A surface where helices lie beside β-strands poses a mixed chemical problem: nonpolar side chains favor burial, while polar groups need new partners once water is displaced. The target here was such a case, BolA-like protein 3 from an arthropod, and the binder was a nanobody. All structures and binding outcomes below came from computation, and none was measured.

Target: MLTIVLKNFVLLFQLWRNSYHVFRSVSQITTKPETRISDILRREFPKATEIVVNDISGGCGAMFEIHLKAEEFNGLNTVKQHMKVNDVLKNEIKDMHGIRIYTQPVVPSK

Starting nanobody: QVQLVESGGGLVQAGGSLRLSCAASGSSVSISIVGWYRQAPGKQRELVAAILPDGGTNYADSVKGRFTISRDNAKNTVYLQMNSLKPGDTAVYYCNLKRVTEYMLELYWGQGTQVTVSS

Backbone model:
């Protein structure tokens, strides 16, 4: 009787663990939002020297922080740099809860 | 953490009125550009109205004279008064908060509130 109860508890715990691993496997088959965003930034900013994309919503894909250092920003003021990234990512941003965008030129404009 | 909560949507007959509210937390509406956007199914999200930190306002041509954006800094809330509603105003309405600093752009969306205008 006790052995049957322990086996059922272990089986339930292993099913929970297996479900977690299945969810991880499925998410690895689909492109992560950070990777999709990074790929867009590399394509649209081919002279970028630093691209960092972090999910700041605990992995839920709702909020991101971006650090982008790129030669494409040389000669642009900060507002123009930010708007350029926002325009490039406009289709991705609309599905997010929020985003923080930090930009830096490679050679300061002044 | 910044959060935007929209409320006040619903079903209304043409010619009617609704007031949408966007309650912000984690950031102040008084130092931000706060706007209302709308998206009908299969269409692009479009700007409806925005209010700037200095109190300046901007409206889409399609809503001028019918919609009014306002801000209550004490409640950290932005409102969209929608009068003379038309079936073409049917959409999900989203609150957007933008804050630009020397170092970064912060941009946030609410989850949206449905507005349905019946003929």
């Amino acid at each position: 009787m006790l052995t049957i109860v322990l086996k059922n508890f272990v089986l339930l715990f292993q099913l929970w663990r297996n479900s977690y691993h299945v969810f991880r496997s499925v998410s690895q088959i689909t492109t992560k939002p950070e990777t999709r965003i990074s790929d867009i930034l590399r394509r649209e900013f081919p002279k970028a020297t630093e691209i960092v994309v972090n999910d700041i919503s605990g992995g839920c894909g709702a909020m991101f922080e971006i650090h982008l250092k790129a030669e494409e920003f040389n000669g642009l003021n900060t507002v123009k740099q930010h708007m350029k990234v926002n325009d490039v990512l406009k289709n991705e941003i609309k599905d997010m809860h929020g985003i923080r965008i930090y930009t830096q030129p490679v050679v300061p404009s002044k | 953490q910044v959060q935007l909560v929209e409320s006040g949507g619903g079903l209304v007959q043409a010619g009617g009125s609704l007031r949408l509210s966007c309650a912000a937390s984690g950031s102040s509406v008084s130092i931000s550009i706060v706007g209302w956007y709308r998206q009908a199914p299969g269409k692009q999200r479009e700007l409806v109205a925005a209010i700037l930190p200095d109190g300046g306002t901007n409206y889409a041509d399609s809503v001028k004279g019918r919609f009014t954006i306002s801000r209550d800094n004490a409640k950290n809330t932005v409102y969209l008064q929608m009068n003379s509603l038309k079936p073409g105003d049917t959409a999900v309405y989203y609150c957007n908060l933008k804050r630009v600093t020397e170092y970064m752009l912060e941009l946030y969306w609410g989850q949206g509130t449905q507005v349905t205008v019946s003929s």

Numbering runs sequentially along each chain, not by an antibody scheme. All swaps were in the binder, in CDR3 unless noted. The starting design, which could not be placed on the target with confidence, was the first running best.

## Variant 1

The swaps p.Tyr103Gln/p.Leu107Ile replaced residues with no reliable contacts to compare. Predicted affinity rose, and this became the running best. Gln103 grazed target His82 and residues 101 to 103. Ile107 rested against target Ile93 and Ile99 and formed a main-chain hydrogen bond with the latter. Isoleucine's preference for extended backbone may have helped, though the swaps were not separated.

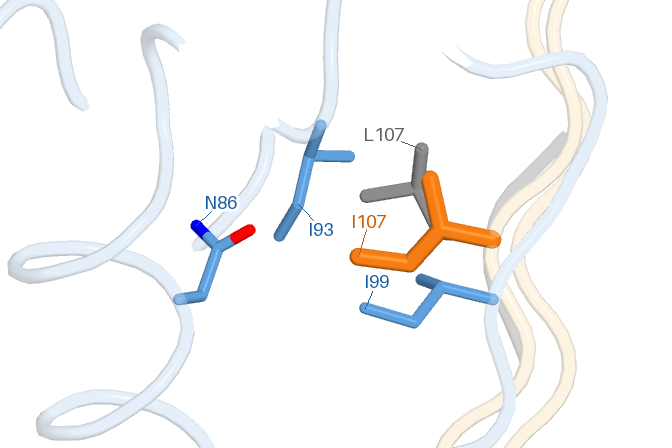
The p.Leu107Ile swap near target Asn86, Ile93 and Ile99, with the old binder overlaid on the new pose (old side chain gray, new orange, target blue). Throughout, dashed lines are the polar contacts of just the one model drawn; the text goes by what most predictions agree on, which may be fewer bonds.

## Variant 2

Next came p.Leu105Met/p.Tyr108His. Leu105 had lain against target His82 and Ile101, pairing backbones with Ile101, while Tyr108 covered target Met63 and Gly98. Computed binding went down, and the pose became uncertain. A more flexible chain at 105 or a smaller, more polar ring at 108 could have loosened the fit.

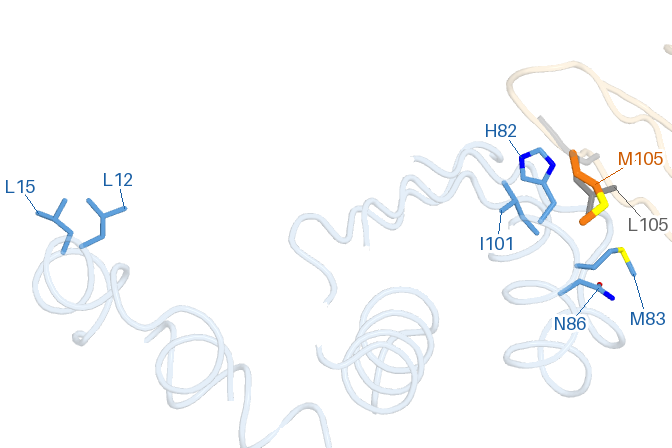
The p.Leu105Met swap near target His82, Met83, Asn86 and Ile101.

## Variant 3

In p.Leu105Met/p.Tyr108Arg, the same two residues, with the same contacts, were replaced. The modelled interaction got weaker. Met105 kept leucine's contacts and added target Met83, but Arg108 lost Gly98 and sat close to target Arg100. The pose shifted, and binder Trp109 left target Ile93. Repulsion between the arginines was a plausible cause.

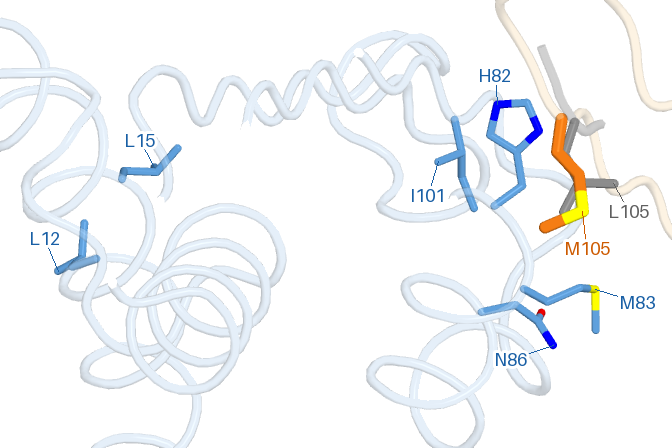
The p.Leu105Met swap beside target His82, Met83 and Ile101.

## Variant 4

This variant carried p.Asn58Lys/p.Met104Phe/p.Tyr108Pro. Asn58, in CDR2, had no lasting contact; Met104 lay on target Arg100 and Tyr102, and Tyr108 on Met63 and Gly98. Predicted affinity was far lower, with no dependable placement. Proline removes both the aromatic ring and a backbone NH, which may have mattered, but the other swaps could have contributed.

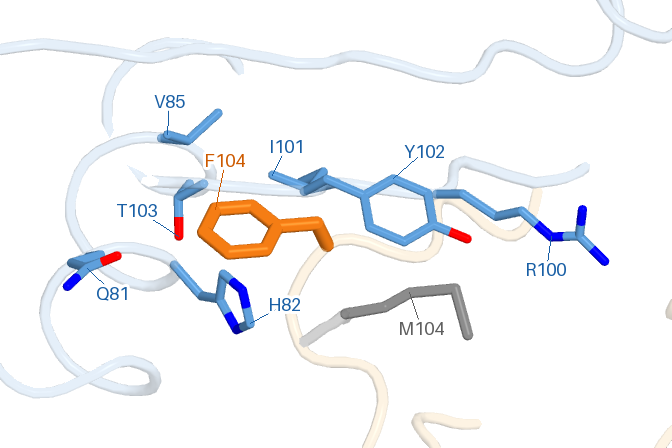
The p.Met104Phe swap near target Arg100 and Tyr102, with the variant overlaid on the earlier pose.

## Variant 5

The pair p.Pro53His/p.Ile107His changed a CDR2 proline without stable contacts and the isoleucine nestled against target Ile93 and Ile99. Computed binding went down sharply, and no convincing pose remained. A polar imidazole probably suited those two aliphatic side chains poorly.

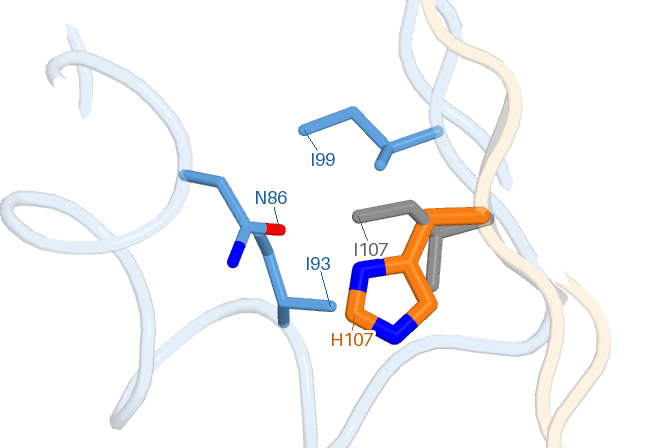
The p.Ile107His swap near target Asn86, Ile93 and Ile99.

## Variant 6

With p.Pro53Ile/p.Glu102Ile/p.Ile107Leu, the free CDR2 proline changed again, along with Glu102, which brushed target Thr78, and Ile107, the partner of Ile93 and Ile99. Predicted affinity fell, and the binder could not be placed reliably. Both this variant and the start had Leu107 and an uncertain pose, hinting that branching mattered as well as hydrophobicity.

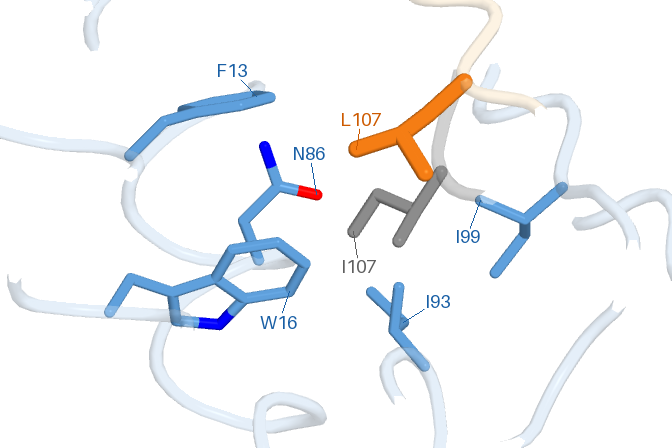
The p.Ile107Leu swap near target Asn86, Ile93 and Ile99.

## Variant 7

The swaps were p.Thr101Asn/p.Met104Ala. Thr101 had no consistent partner, and Met104 leaned on target Arg100 and Tyr102. The modelled interaction got stronger, making this the running best. Asn101 likewise found no regular partner, and Ala104 kept both neighbors. A methyl group apparently sufficed there, although the contacts did not explain the gain.

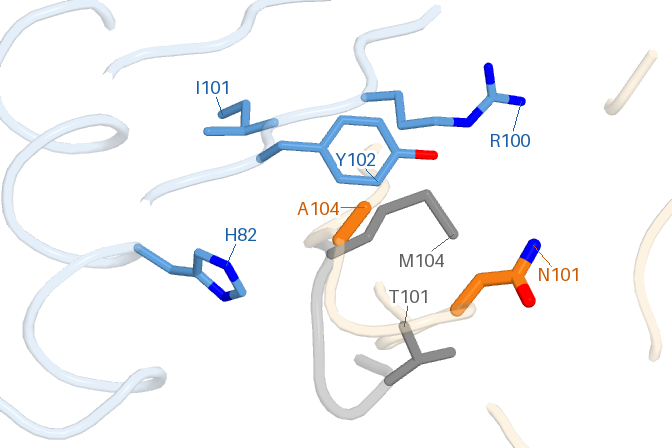
The p.Met104Ala and p.Thr101Asn swaps near target His82, Arg100 and Tyr102.

## Variant 8

In p.Leu105Phe/p.Tyr108Gly, the residues replaced were the leucine against target His82 and Ile101 and the tyrosine over Met63 and Gly98. Predicted affinity fell steeply, leaving no trustworthy pose. Phenylalanine may have crowded its niche, while glycine offered no side chain and more backbone freedom.

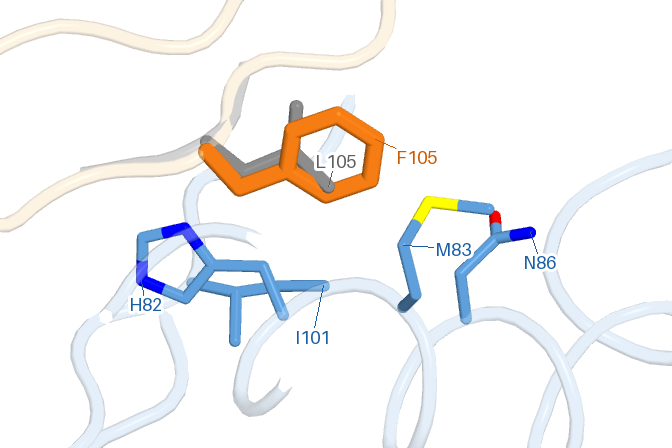
The p.Leu105Phe swap near target His82, Met83, Asn86 and Ile101.

## Variant 9

Here the swaps were p.Gln103Tyr/p.Ile107His. The backbone of Gln103 had hydrogen-bonded to target His82, and Ile107 had contacted Ile93 and Ile99. The modelled interaction was much weaker and the placement unresolved. This echoed variant 5, casting suspicion on their shared histidine.

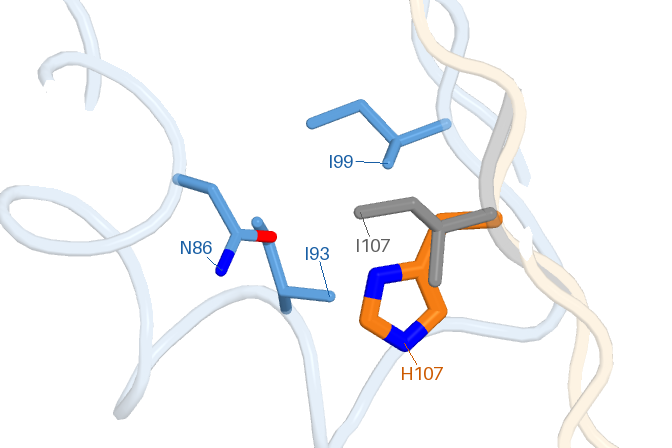
The p.Ile107His swap beside target Ile93 and Ile99.

## Variant 10

The pair p.Ala104Val/p.Leu105Ile altered the alanine on target Arg100 and Tyr102 and the leucine on His82 and Ile101. Computed binding went down by a large margin. Both new residues kept those contacts, including the backbone bond to Ile101, but the pose moved and binder Trp109 lost target Lys94. Adjacent β-branched side chains may have changed how the loop sat.

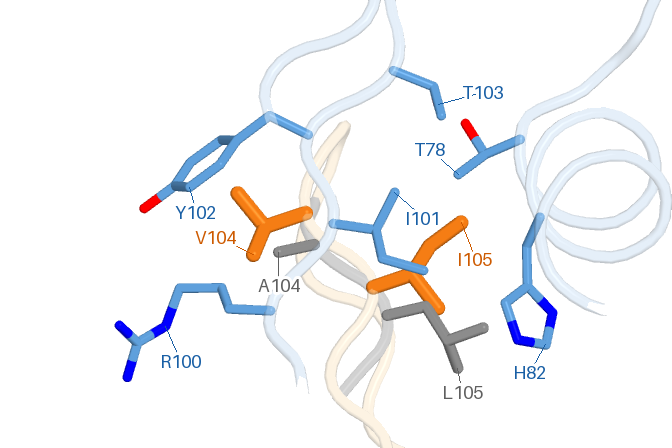
The p.Leu105Ile and p.Ala104Val swaps near target His82, Arg100, Ile101 and Tyr102.

## Variant 11

With p.Gln103Tyr/p.Ala104Pro, the starting contacts were Gln103's backbone bond to target His82 and Ala104's packing against Arg100 and Tyr102. Predicted affinity was essentially unchanged, so variant 7 remained the running best. Tyr103 met target Thr78, Tyr102 and Thr103, hydrogen-bonding to the backbone of Thr103, and Pro104 kept alanine's neighbors. The backbone of binder Val100 now bonded to His82, while Ile107 lost its packing with Ile99. Gains and losses seemingly cancelled.

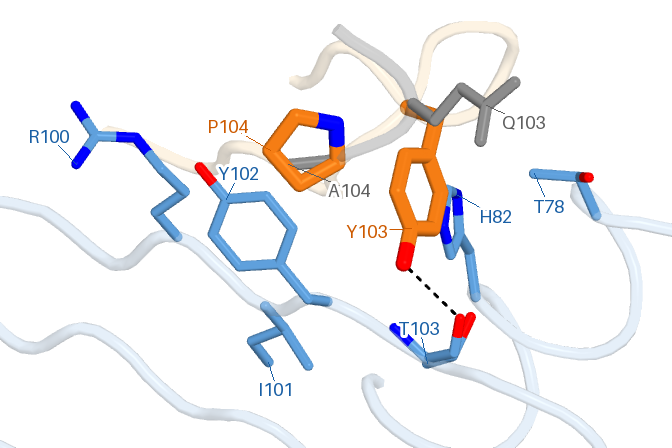
The p.Gln103Tyr and p.Ala104Pro swaps near target Thr78, His82, Tyr102 and Thr103.

## Variant 12

Next was p.Ala104Met/p.Ile107Arg, at the positions facing target Arg100 and Tyr102, and Ile93 and Ile99, respectively. Predicted affinity was much lower. Met104 kept alanine's contacts; Arg107 held on to Ile99 but hydrogen-bonded to the backbone of Ile93 instead of packing against it. In the shifted pose, binder Tyr108 gained a hydrogen bond to target Arg100, but Gln103 lost His82, Leu105 lost its packing with Ile101, and Trp109 lost Ile93. Since Met104 had been tolerated earlier, a charge in the nonpolar patch was the likelier cause.

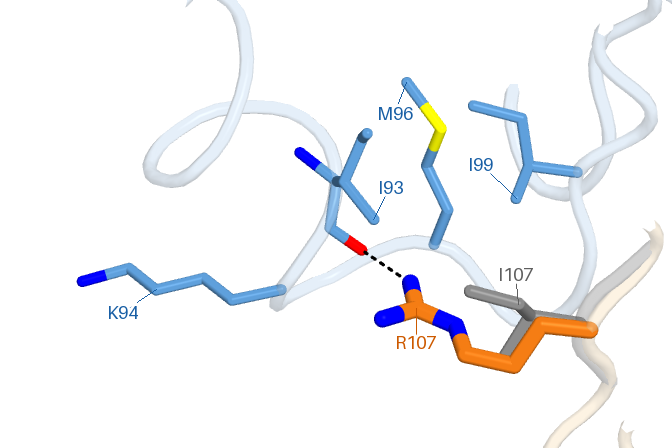
The p.Ile107Arg swap near target Ile93, Lys94, Met96 and Ile99, with the old binder overlaid on the new pose.

## Variant 13

Three neighbors changed in p.Ala104Leu/p.Leu105Ile/p.Glu106Tyr. Ala104 had touched target Arg100 and Tyr102, Leu105 had touched His82 and Ile101, and Glu106 had formed a salt bridge with Arg100. Computed binding went down heavily, with no credible pose. Removing the charge pair probably hurt, though Ile105 had also featured in an earlier large drop.

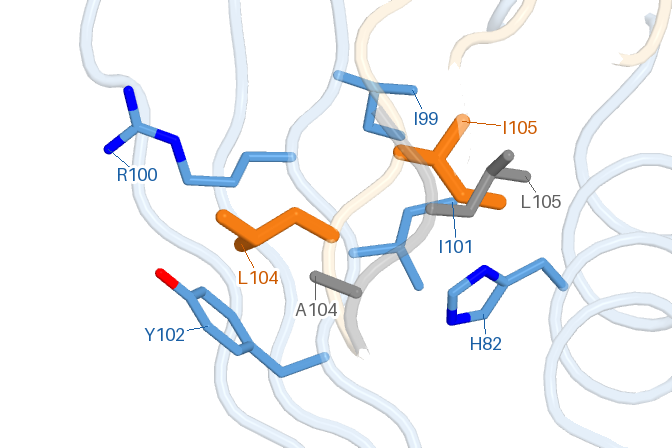
The p.Leu105Ile and p.Ala104Leu swaps near target His82, Arg100, Ile101 and Tyr102.

## Variant 14

The swaps p.Ala104Glu/p.Leu105His again replaced the alanine on target Arg100 and Tyr102 and the leucine on His82 and Ile101. The modelled interaction got far weaker, and the pose was indeterminate. Any attraction between Glu104 and target Arg100 may have been outweighed by putting a polar ring against Ile101.

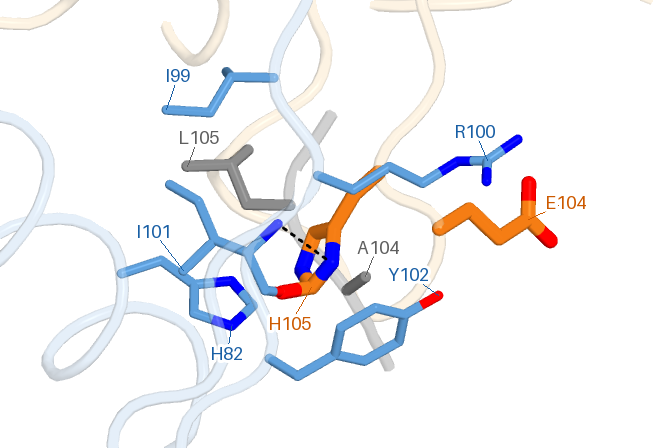
The p.Leu105His and p.Ala104Glu swaps near target His82, Arg100 and Ile101.

## Variant 15

This variant combined p.Leu52Asn/p.Val100Asp/p.Gln103Tyr. Neither Leu52, in CDR2, nor Val100 had a persistent contact, while Gln103's backbone bonded to target His82. Predicted affinity was higher, and this became the running best. Asp100 lay against His82 and hydrogen-bonded to it, Tyr103 only skimmed the target, and Asn52 stayed unengaged. Binder Ala104 lost target Arg100, and Trp109 lost its packing with Ile93. The carboxylate–imidazole pairing was a plausible source of the gain, though not isolated.

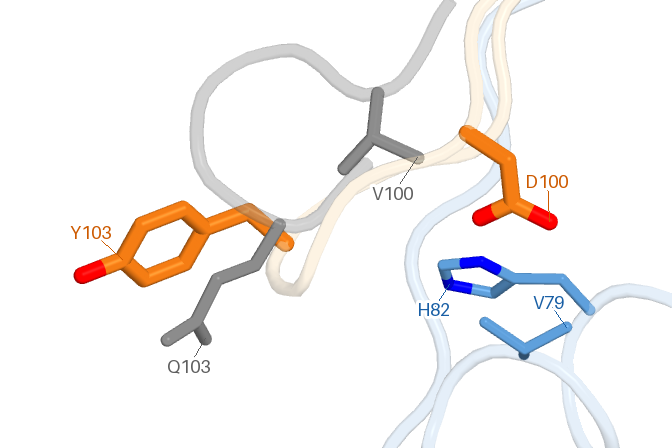
The p.Gln103Tyr and p.Val100Asp swaps near target Val79 and His82.

## Variant 16

In p.Asp100Ser/p.Asn101Tyr, the aspartate bonded to target His82 was replaced, along with an asparagine that lightly touched Thr78 and His82. Predicted affinity fell a long way. Neither new residue maintained a contact, although binder Ile107 gained target Asn86. Serine was probably too short to replace the carboxylate, but tyrosine may have shared the blame.

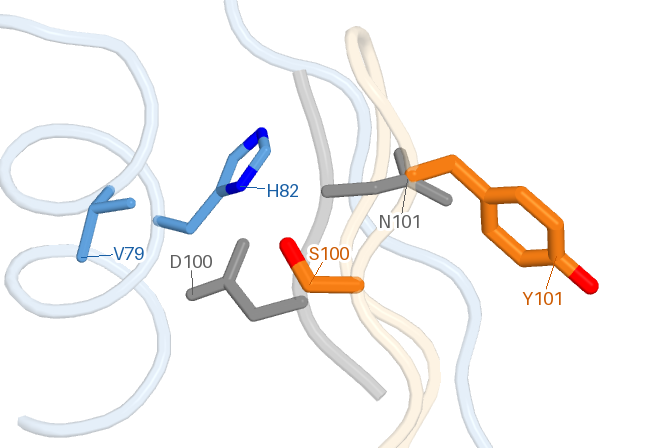
The p.Asp100Ser and p.Asn101Tyr swaps near target Val79 and His82.

## The resulting design

Variant 15 was the overall best, with a confidently modelled interface and far higher predicted affinity than the start. It carried p.Leu52Asn/p.Val100Asp/p.Thr101Asn/p.Met104Ala/p.Leu107Ile, position 103 having returned to tyrosine.

Final nanobody: QVQLVESGGGLVQAGGSLRLSCAASGSSVSISIVGWYRQAPGKQRELVAAINPDGGTNYADSVKGRFTISRDNAKNTVYLQMNSLKPGDTAVYYCNLKRDNEYALEIYWGQGTQVTVSS

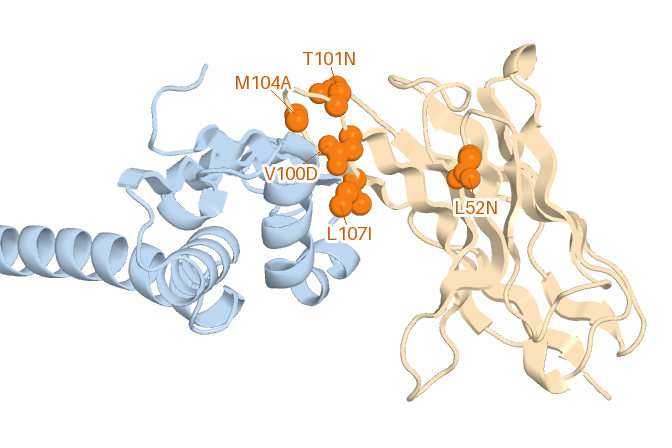
The final complex, target pale blue and binder pale orange, with side chains that differ from the start as orange spheres.

## What the target asked for

The predictions favored an extended CDR3 pairing its backbone with the target strand at Ile99 and Ile101. On one face, they favored aliphatic binder residues: Leu105 against target His82, Asn86 and Ile101, and β-branched Ile107 against Ile93 and Ile99. On the other, they favored a compact residue at 104 against target Tyr102, acidic Glu106 opposite Arg100, and aromatic Tyr108 over Met63 and Gly98. Binder Asp100 supplied a hydrogen-bond partner for His82, while position 103 accepted glutamine or tyrosine.

The framework contributed too. Binder Trp109 lay against target Lys94 and bonded to the backbones of Ile93 and His97, Arg45 bonded to the backbone of Lys94, and Gln1 touched Met63.

Because swaps always came in groups, the cautions are inferences. The predictions disfavored polar or charged side chains at 107, reshaping Leu105, removing Tyr108, placing positive charge near target Arg100, and giving up the acids at binder positions 100 and 106.